A binder for this site must cover exposed hydrophobic side chains while accommodating the charged and polar groups among them, which are costly to take out of water without a partner. The target is a D-Ala-D-Ala carboxypeptidase family metallohydrolase from Fusobacterium. The binder is a nanobody, with three variable loops (CDR1 to CDR3) on a conserved framework.

Target sequence: MKKSYFTVEEISRSEMANKSNIKNIPNRLELHNIETITIPQMNIIREFLGVPIIVNSGYRCKELNRKVGGVYNSKHLEGLAVDGIPKGLNLRECWNKLRDSKYASLLDQCILYEKRGFIHFGFTVGIPRQQFFEK

Starting nanobody: QVQLQESGGGLEQPGGSLRLSCATSGVTSDVAQMGWYRQAPGKQRELVATFIFEEFEGYADFVEGRFTISRDNAKNTVYLQMNGLRPEDTAVYYCHALIFLRGKKKNVTYWGQGTQVTVSS

Here is the predicted structure of the unmutated complex.
């Protein structure tokens, strides 16, 4: 039996949205992306890394994205990105392990924010670019 | 060397059906994705349906339950059953494989030559 480690609620949860009275609710297409691309692929990544991944930021509506200083074409706006924190492993080691595996093929962009303490997992409906880099 | 050969395209009426086949050869054990993309004139190539690590099936939103991906591992063949065809399904359909090459630690994309599907209005 396969289980999901992530839910739409978890991917859409934002303390900043709550504090700012922003309704961070994905529309039909964004929800489709979350349910059919982001969650299933994050489940595969979670299984591969073997540690929990805490969702720091997932889906962002336009208002929330502006509030947190996100770029205008952010994949978070489409429900195609998760900023996550692997627990129990070194962040750089997780990023390296993913880059050097067949699972790199799931990712359009995978960005290591080592000083800020998270990994950005970026997905696409198209052909993944498999771009691994640091910021 | 990996080879993908599509067949089964053709001309159909709206509401009709076609079954596309993709014969594969040279594929080893590290298949990350195997499935179907399509490209209509003047449009970008887009996902139709794919297997992901032989565990999951992904379908594009526009499929709306009309297409089903399947495979026969004994024949090394992947299929796309296309039902309820519409004129907007007219495109070249490409077999697609994403394969991890362990020696290079790299995922590599392979495409077939494509098969034309035309749905008359």
């Amino acid at each position: 039996m396969k289980k999901s480690y992530f839910t739409v609620e978890e991917i859409s949860r934002s303390e900043m949205a709550n504090k700012s009275n922003i309704k961070n609710i994905p529309n039909r297409l964004e929800l489709h992306n979350i349910e059919t691309i982001t969650i299933p692929q994050m489940n595969i990544i979670r299984e591969f890394l073997g540690v929990p991944i805490i969702v720091n930021s997932g889906y962002r509506c336009k208002e929330l994205n502006r509030k947190v200083g996100g770029v205008y074409n952010s994949k978070h706006l489409e429900g195609l990105a998760v900023d996550g924190i692997p627990k129990g492993l070194n962040l750089r080691e997780c990023w390296n392990k993913l880059r050097d595996s067949k699972y790199a093929s799931l990712l359009d962009q995978c960005i290591l924010y080592e000083k800020r303490g998270f990994i950005h997992f970026g997905f696409t409906v198209g052909i993944p670019r498999q771009q691994f880099f640091e910021k | 060397q990996v080879q993908l050969q599509e067949s089964g395209g053709g001309l159909e009426q709206p509401g009709g059906s076609l079954r596309l086949s993709c014969a594969t050869s040279g594929v080893t054990s590290d298949v990350a994705q195997m499935g179907w993309y399509r490209q209509a004139p003047g449009k970008q190539r887009e996902l139709v349906a794919t297997f992901i690590f032989e565990e999951f099936e992904g379908y594009a939103d526009f499929v709306e339950g009309r297409f089903t991906i399947s495979r026969d591992n004994a024949k090394n063949t992947v299929y796309l059953q296309m039902n309820g065809l519409r004129p907007e399904d007219t495109a070249v359909y490409y077999c697609h494989a994403l394969i991890f090459l362990r020696g290079k630690k790299k995922n590599v994309t392979y495409w077939g030559q494509g098969t034309q599907v035309t749905v008359s209005s």

All structures and outcomes here are computational predictions, not measurements. Each variant is made from, and compared with, the template, meaning the best design so far. Changes are always in the binder.

## Variant 1: F53L

Scoring F53L suggests better binding, and it becomes the template. In CDR2, phenylalanine lies against target I44, K102, Y103 and L106; leucine keeps all but I44. The binder shifts, its D30 forming a salt bridge with target K102, though some other contacts lapse. The smaller side chain may let the whole surface settle better.

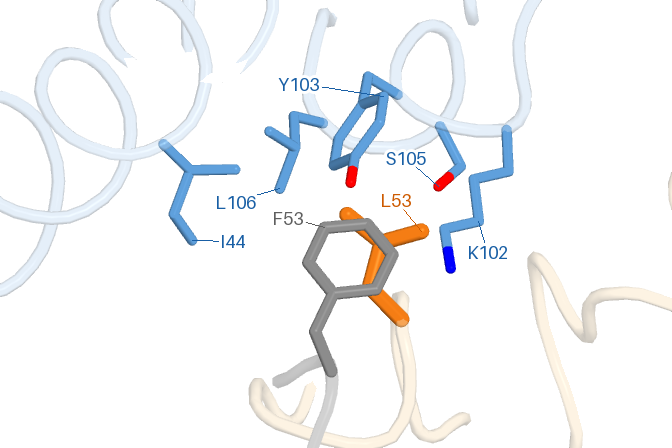
F53L, with the old side chain gray, the new one orange, and target I44, K102, Y103 and L106 blue. Here and below, any dashes link polar atoms that lie close in one sampled model; the text counts only contacts that most of the models share.

## Variant 2: G58L

The predicted grip of G58L tightens greatly, and the change is kept. This CDR2 glycine only grazes target G126 and I127, whereas leucine rests on target I37. The pose shifts again, and binder Q33 gains a hydrogen bond to the backbone of target S105. Leucine probably buries hydrophobic surface that glycine cannot reach.

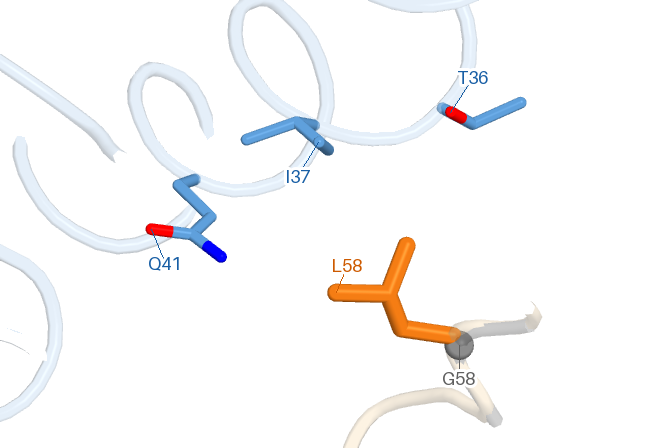
G58L near target T36, I37 and Q41, with the old binder laid onto the new pose.

## Variant 3: L53Y

L53Y is a weaker predicted binder than the template and is dropped. Leucine by now touches target I44 again. Tyrosine gives that up but hydrogen-bonds to target S105 and the K102 backbone, while binder Q33 and L98 lose their contacts with S105. New hydrogen bonds need not pay, and here an aromatic ring may simply be too bulky.

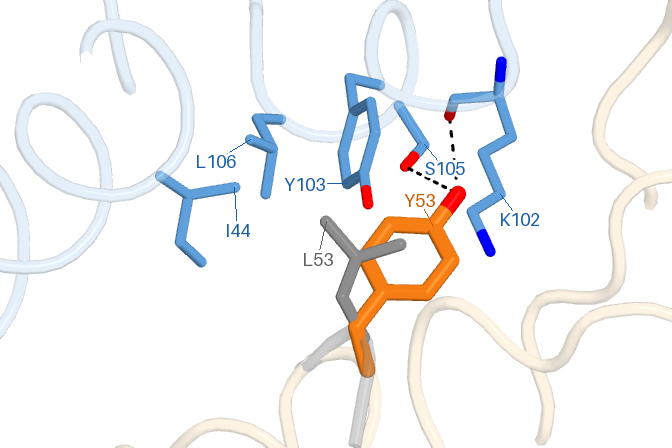
L53Y among target I44, K102, Y103, S105 and L106.

## Variant 4: E55D+L58V+H96K

This variant is predicted to be affinity-lowering and is set aside. Shortening binder E55 removes its salt bridge to target K2 and its contact with I44. V58 meets target G126 and I127 instead of I37, and K96 in CDR3 loses the histidine's contact with I127. Any of these could contribute.

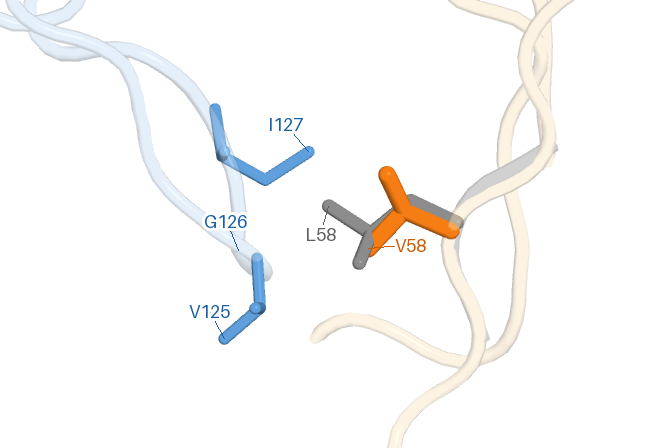
L58V near target V125, G126 and I127, with the old binder laid onto the new pose.

## Variant 5: L53M+L58E+N107A

Scored against the target, this variant shows a large loss in predicted affinity, so the template stays. No reliable binding arrangement emerges, leaving no new contacts to read. A charge beside target I37 is one suspect, as is removing the hydrogen bonds of binder N107, but the changes cannot be separated.

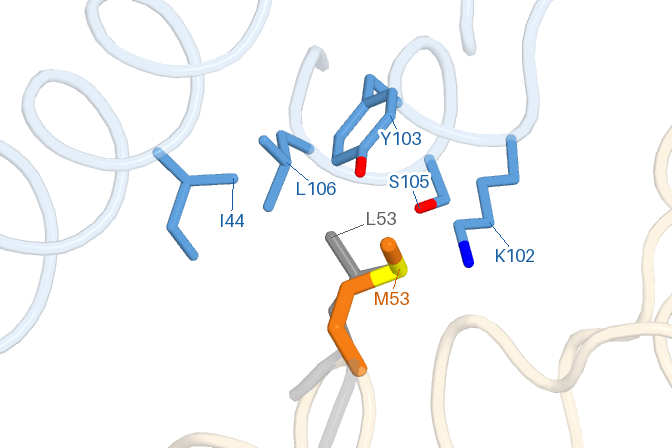
L53M laid onto the earlier pose, near target I44, K102, Y103 and L106.

## Variant 6: K105I

Scoring K105I suggests much poorer binding, and it is discarded. The CDR3 lysine lies against target D100, while isoleucine only brushes the nearby surface. The pose moves, and binder Q33, Y37 and L53 all lose contacts. A positive side chain near that aspartate may help position the loop.

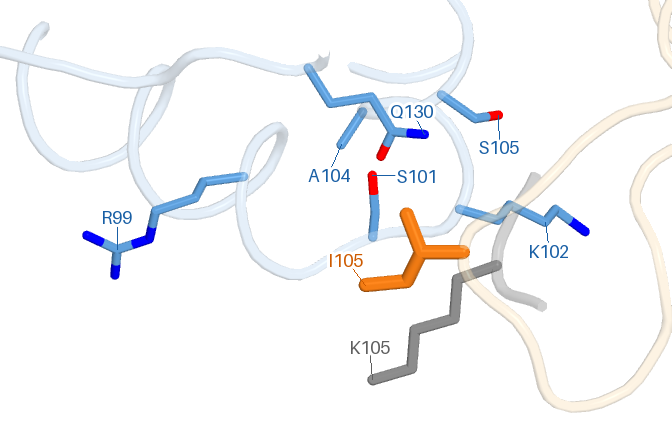
K105I near target R99, S101 and K102, with the old binder laid onto the new pose.

## Variant 7: N107E

The modelled grip of N107E loosens sharply, so asparagine stays. In CDR3, it hydrogen-bonds to target Q130 and the K102 backbone; with glutamate, the binder cannot be placed with confidence. Glutamate is longer, charged and unable to donate a side-chain hydrogen bond, which plausibly suits this spot badly.

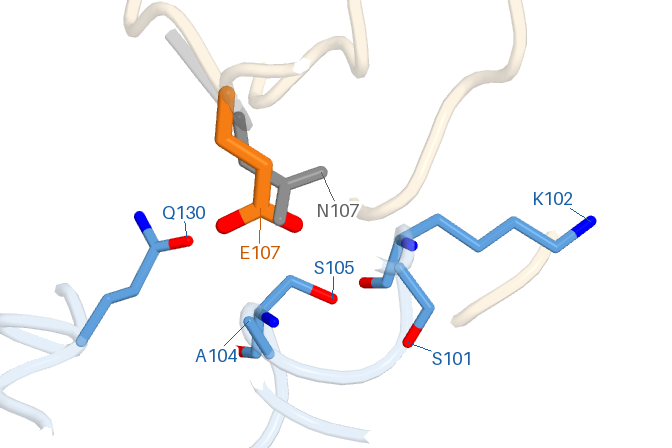
N107E laid onto the earlier pose, near target K102, S105 and Q130.

## Variant 8: Q33Y+F56W+K105Y

This combination is expected to be a far weaker binder and is not kept. In the template, Q33 bonds to the backbone of target S105, F56 covers target P40, Q41 and I44, and K105 meets target D100. The variant has no trustworthy pose. Crowding by larger rings is possible, but no single change can be blamed.

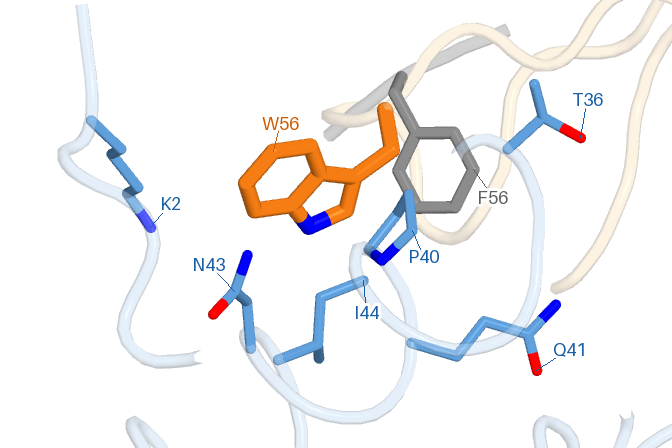
F56W beside target T36, P40, Q41 and I44.

## Variant 9: L58F

L58F is computed to be strongly affinity-lowering, and leucine remains. Its contact with target I37 gives way to an uncertain pose. Both side chains are hydrophobic, so shape seems to matter: a rigid ring may not fit where a branched chain does.

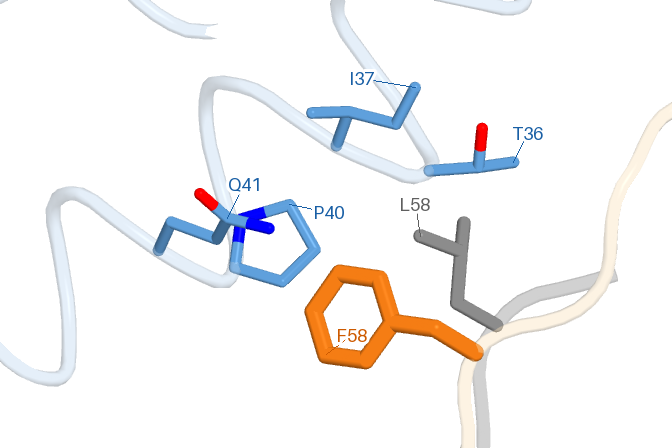
L58F beside target T36, I37, P40 and Q41.

## Variant 10: F56Y

F56Y scores as a gain in predicted affinity and joins the template. The CDR2 ring still covers target P40, Q41 and I44, and now also hydrogen-bonds to Q41 and the target T36 backbone. Tyrosine is phenylalanine plus a hydroxyl, which appears to find partners here without sacrificing any packing.

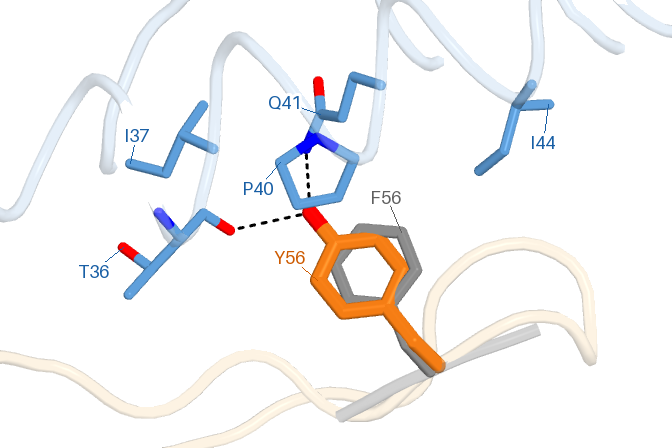
F56Y with target T36, P40, Q41 and I44.

## Variant 11: Q33F

Scoring Q33F points to much poorer binding, so the template is unchanged. This CDR1 residue trades its hydrogen bond to the target S105 backbone for packing against S105 and L106. Binder Y56 also loses its bond to target T36. The ring may both deprive a backbone group of its partner and disturb neighbouring contacts.

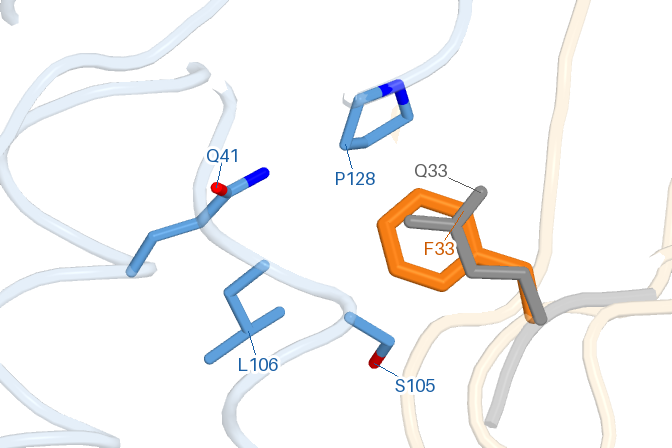
Q33F near target Q41, S105, L106 and P128.

## Variant 12: F100Y

The predicted grip of F100Y neither tightens nor loosens appreciably, and the template stays. Both CDR3 rings lie on target S101 and K102. Tyrosine replaces packing on target D100 with a hydrogen bond to its backbone, apparently an even trade.

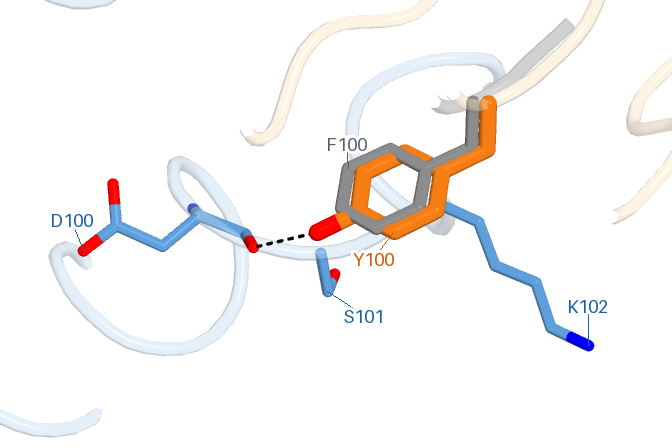
F100Y beside target D100, S101 and K102.

## Variant 13: I52V

I52V is modelled as about as effective a binder as the template and is not adopted. Either CDR2 side chain only skims target Q41, I44 and L106, so trimming it probably uncovers little. Binder Q33 loses its bond to target S105 without evident cost.

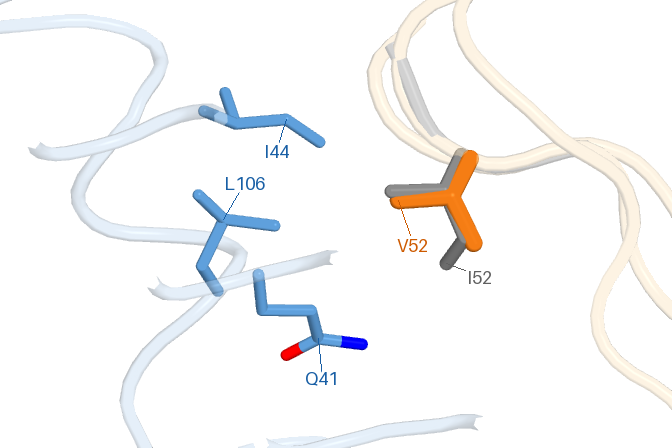
I52V near target Q41, I44 and L106.

## Variant 14: E57I

E57I is predicted to be affinity-preserving and is left out. Neither residue makes lasting contact with the target, although both its CDR2 neighbours do. A hydrophobic side chain presumably offers little without a surface to rest on.

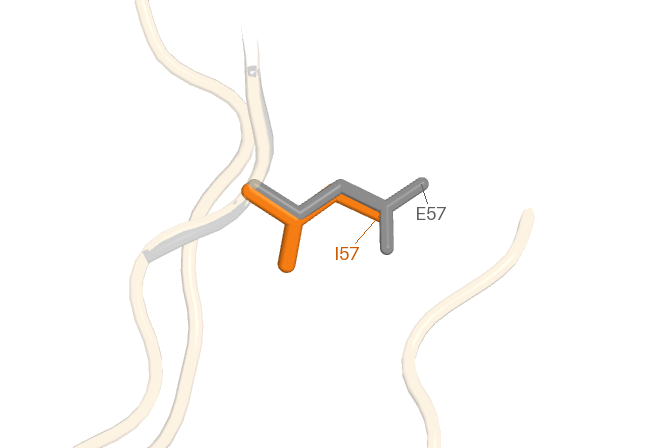
E57I, with no target residue close enough to draw.

## Variant 15: A32T

Scored against the target, A32T shows essentially no change in predicted affinity, and the template stands. Alanine in CDR1 scarcely reaches target K102 and S105. Threonine does rest on K102, but that contact seems too modest to matter.

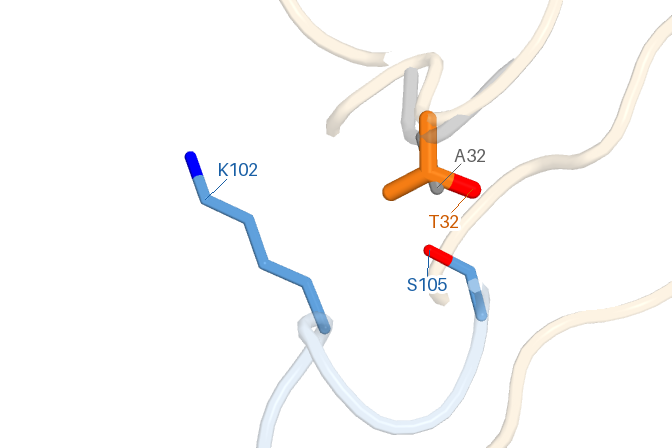
A32T beside target K102 and S105.

## Variant 16: Y56D

Scoring Y56D suggests far poorer binding, so tyrosine stays. Its hydrogen bonds and its cover over target P40, Q41 and I44 disappear. In a different pose, aspartate forms a salt bridge with target K2 but sits near the like charge of target E47. That pairing appears a poor substitute for the ring.

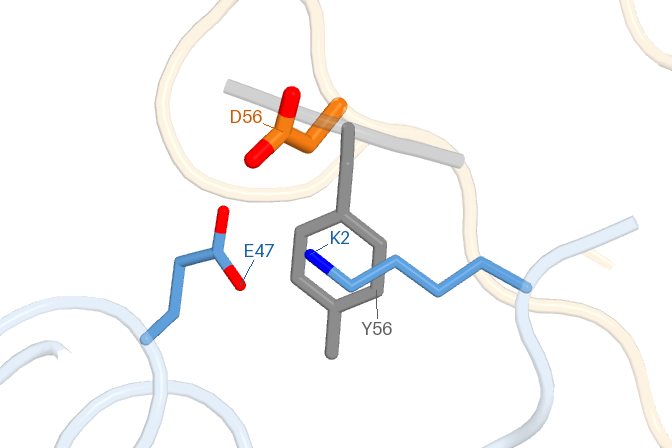
Y56D near target K2 and E47, with the old binder laid onto the new pose.

## Variant 17: L98P

The computed grip of L98P loosens greatly, and it is rejected. Leucine in CDR3 touches target S105 and P128; proline keeps only S105. Binder A32 and Y37 gain contacts, while D30, L47 and L53 lose some. Proline restricts the backbone and lacks an amide hydrogen, so it may distort the loop.

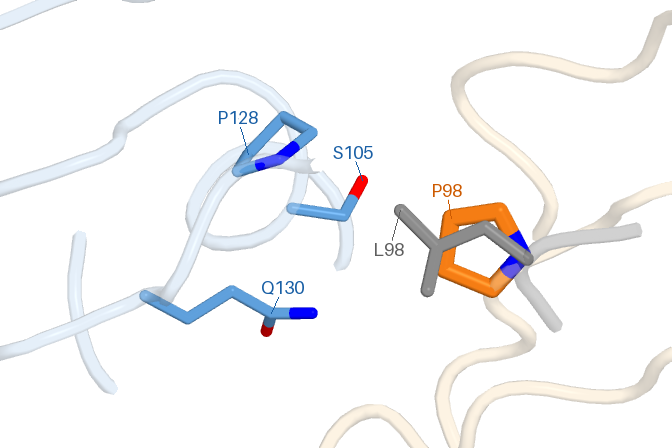
L98P near target S105, P128 and Q130.

## Variant 18: A32I+F100Y+N107S

This variant is a stronger predicted binder and becomes the template. I32 packs against target K102 and S105, which alanine hardly reaches, and Y100 stays on target S101 and K102. S107 gives up several of asparagine's contacts but keeps a backbone bond to target Q130 and adds a bond to target S105.

Elsewhere, the backbones of binder Y59 and D61 bond to target H32, and binder Q33 switches from target S105 to the G126 backbone. F100Y is neutral alone, which hints at the other changes or their combination, but none can be credited individually.

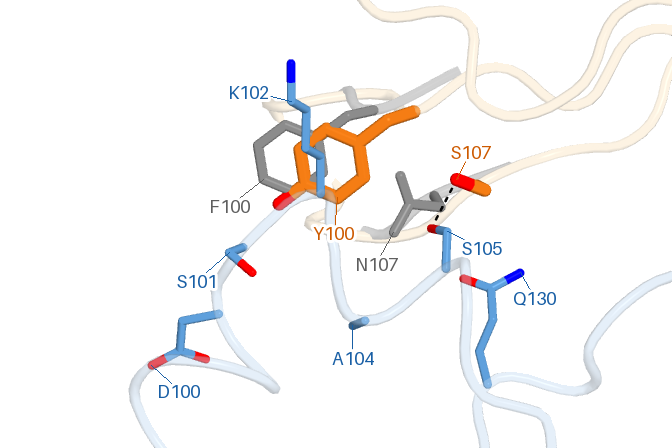
N107S and F100Y with target D100, S101, K102, S105 and Q130.

## The resulting design

The best design overall carries A32I+F53L+F56Y+G58L+F100Y+N107S. Its interface is modelled with confidence, and it is predicted to bind far better than the starting nanobody.

Final sequence: QVQLQESGGGLEQPGGSLRLSCATSGVTSDVIQMGWYRQAPGKQRELVATFILEEYELYADFVEGRFTISRDNAKNTVYLQMNGLRPEDTAVYYCHALIYLRGKKKSVTYWGQGTQVTVSS

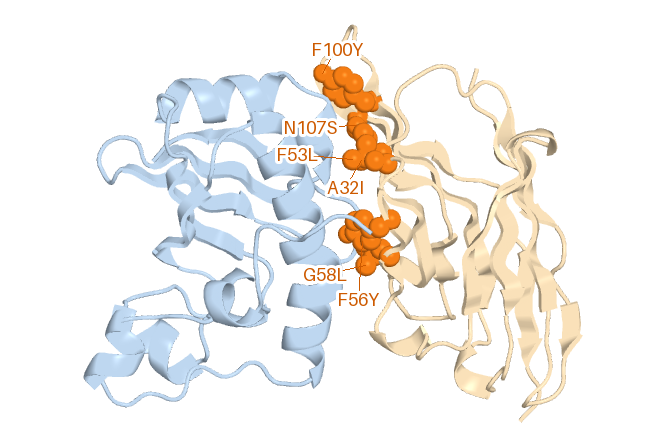
The final complex, with the target pale blue, the binder pale orange and side chains that differ from the start as orange spheres.

## What this target wants

The predictions favor a closely fitted CDR2: leucine rather than an aromatic ring at 53, against target I44, K102, Y103 and L106; tyrosine at 56, covering target P40 and I44 while bonding to T36 and Q41; and leucine at 58, against target I37. Around these, binder Y37, L47, H96 and W111 meet the target loop from V125 to I127, while binder D30 and D61 pair with target K102 and R28, respectively.

In the binder's other loops, the predictions favor keeping glutamine at 33, leucine at 98 and lysine at 105, with a small, neutral hydrogen-bonding residue at 107. Isoleucine at 32 and serine at 107 are supported only together, alongside tyrosine at 100. The single changes tried at 32, 52, 57 and 100 make little difference.

They argue against phenylalanine at binder positions 33 and 58, acidic side chains at 56 and 107, proline at 98 and isoleucine at 105. An added hydrogen bond looks most useful when the existing packing survives it.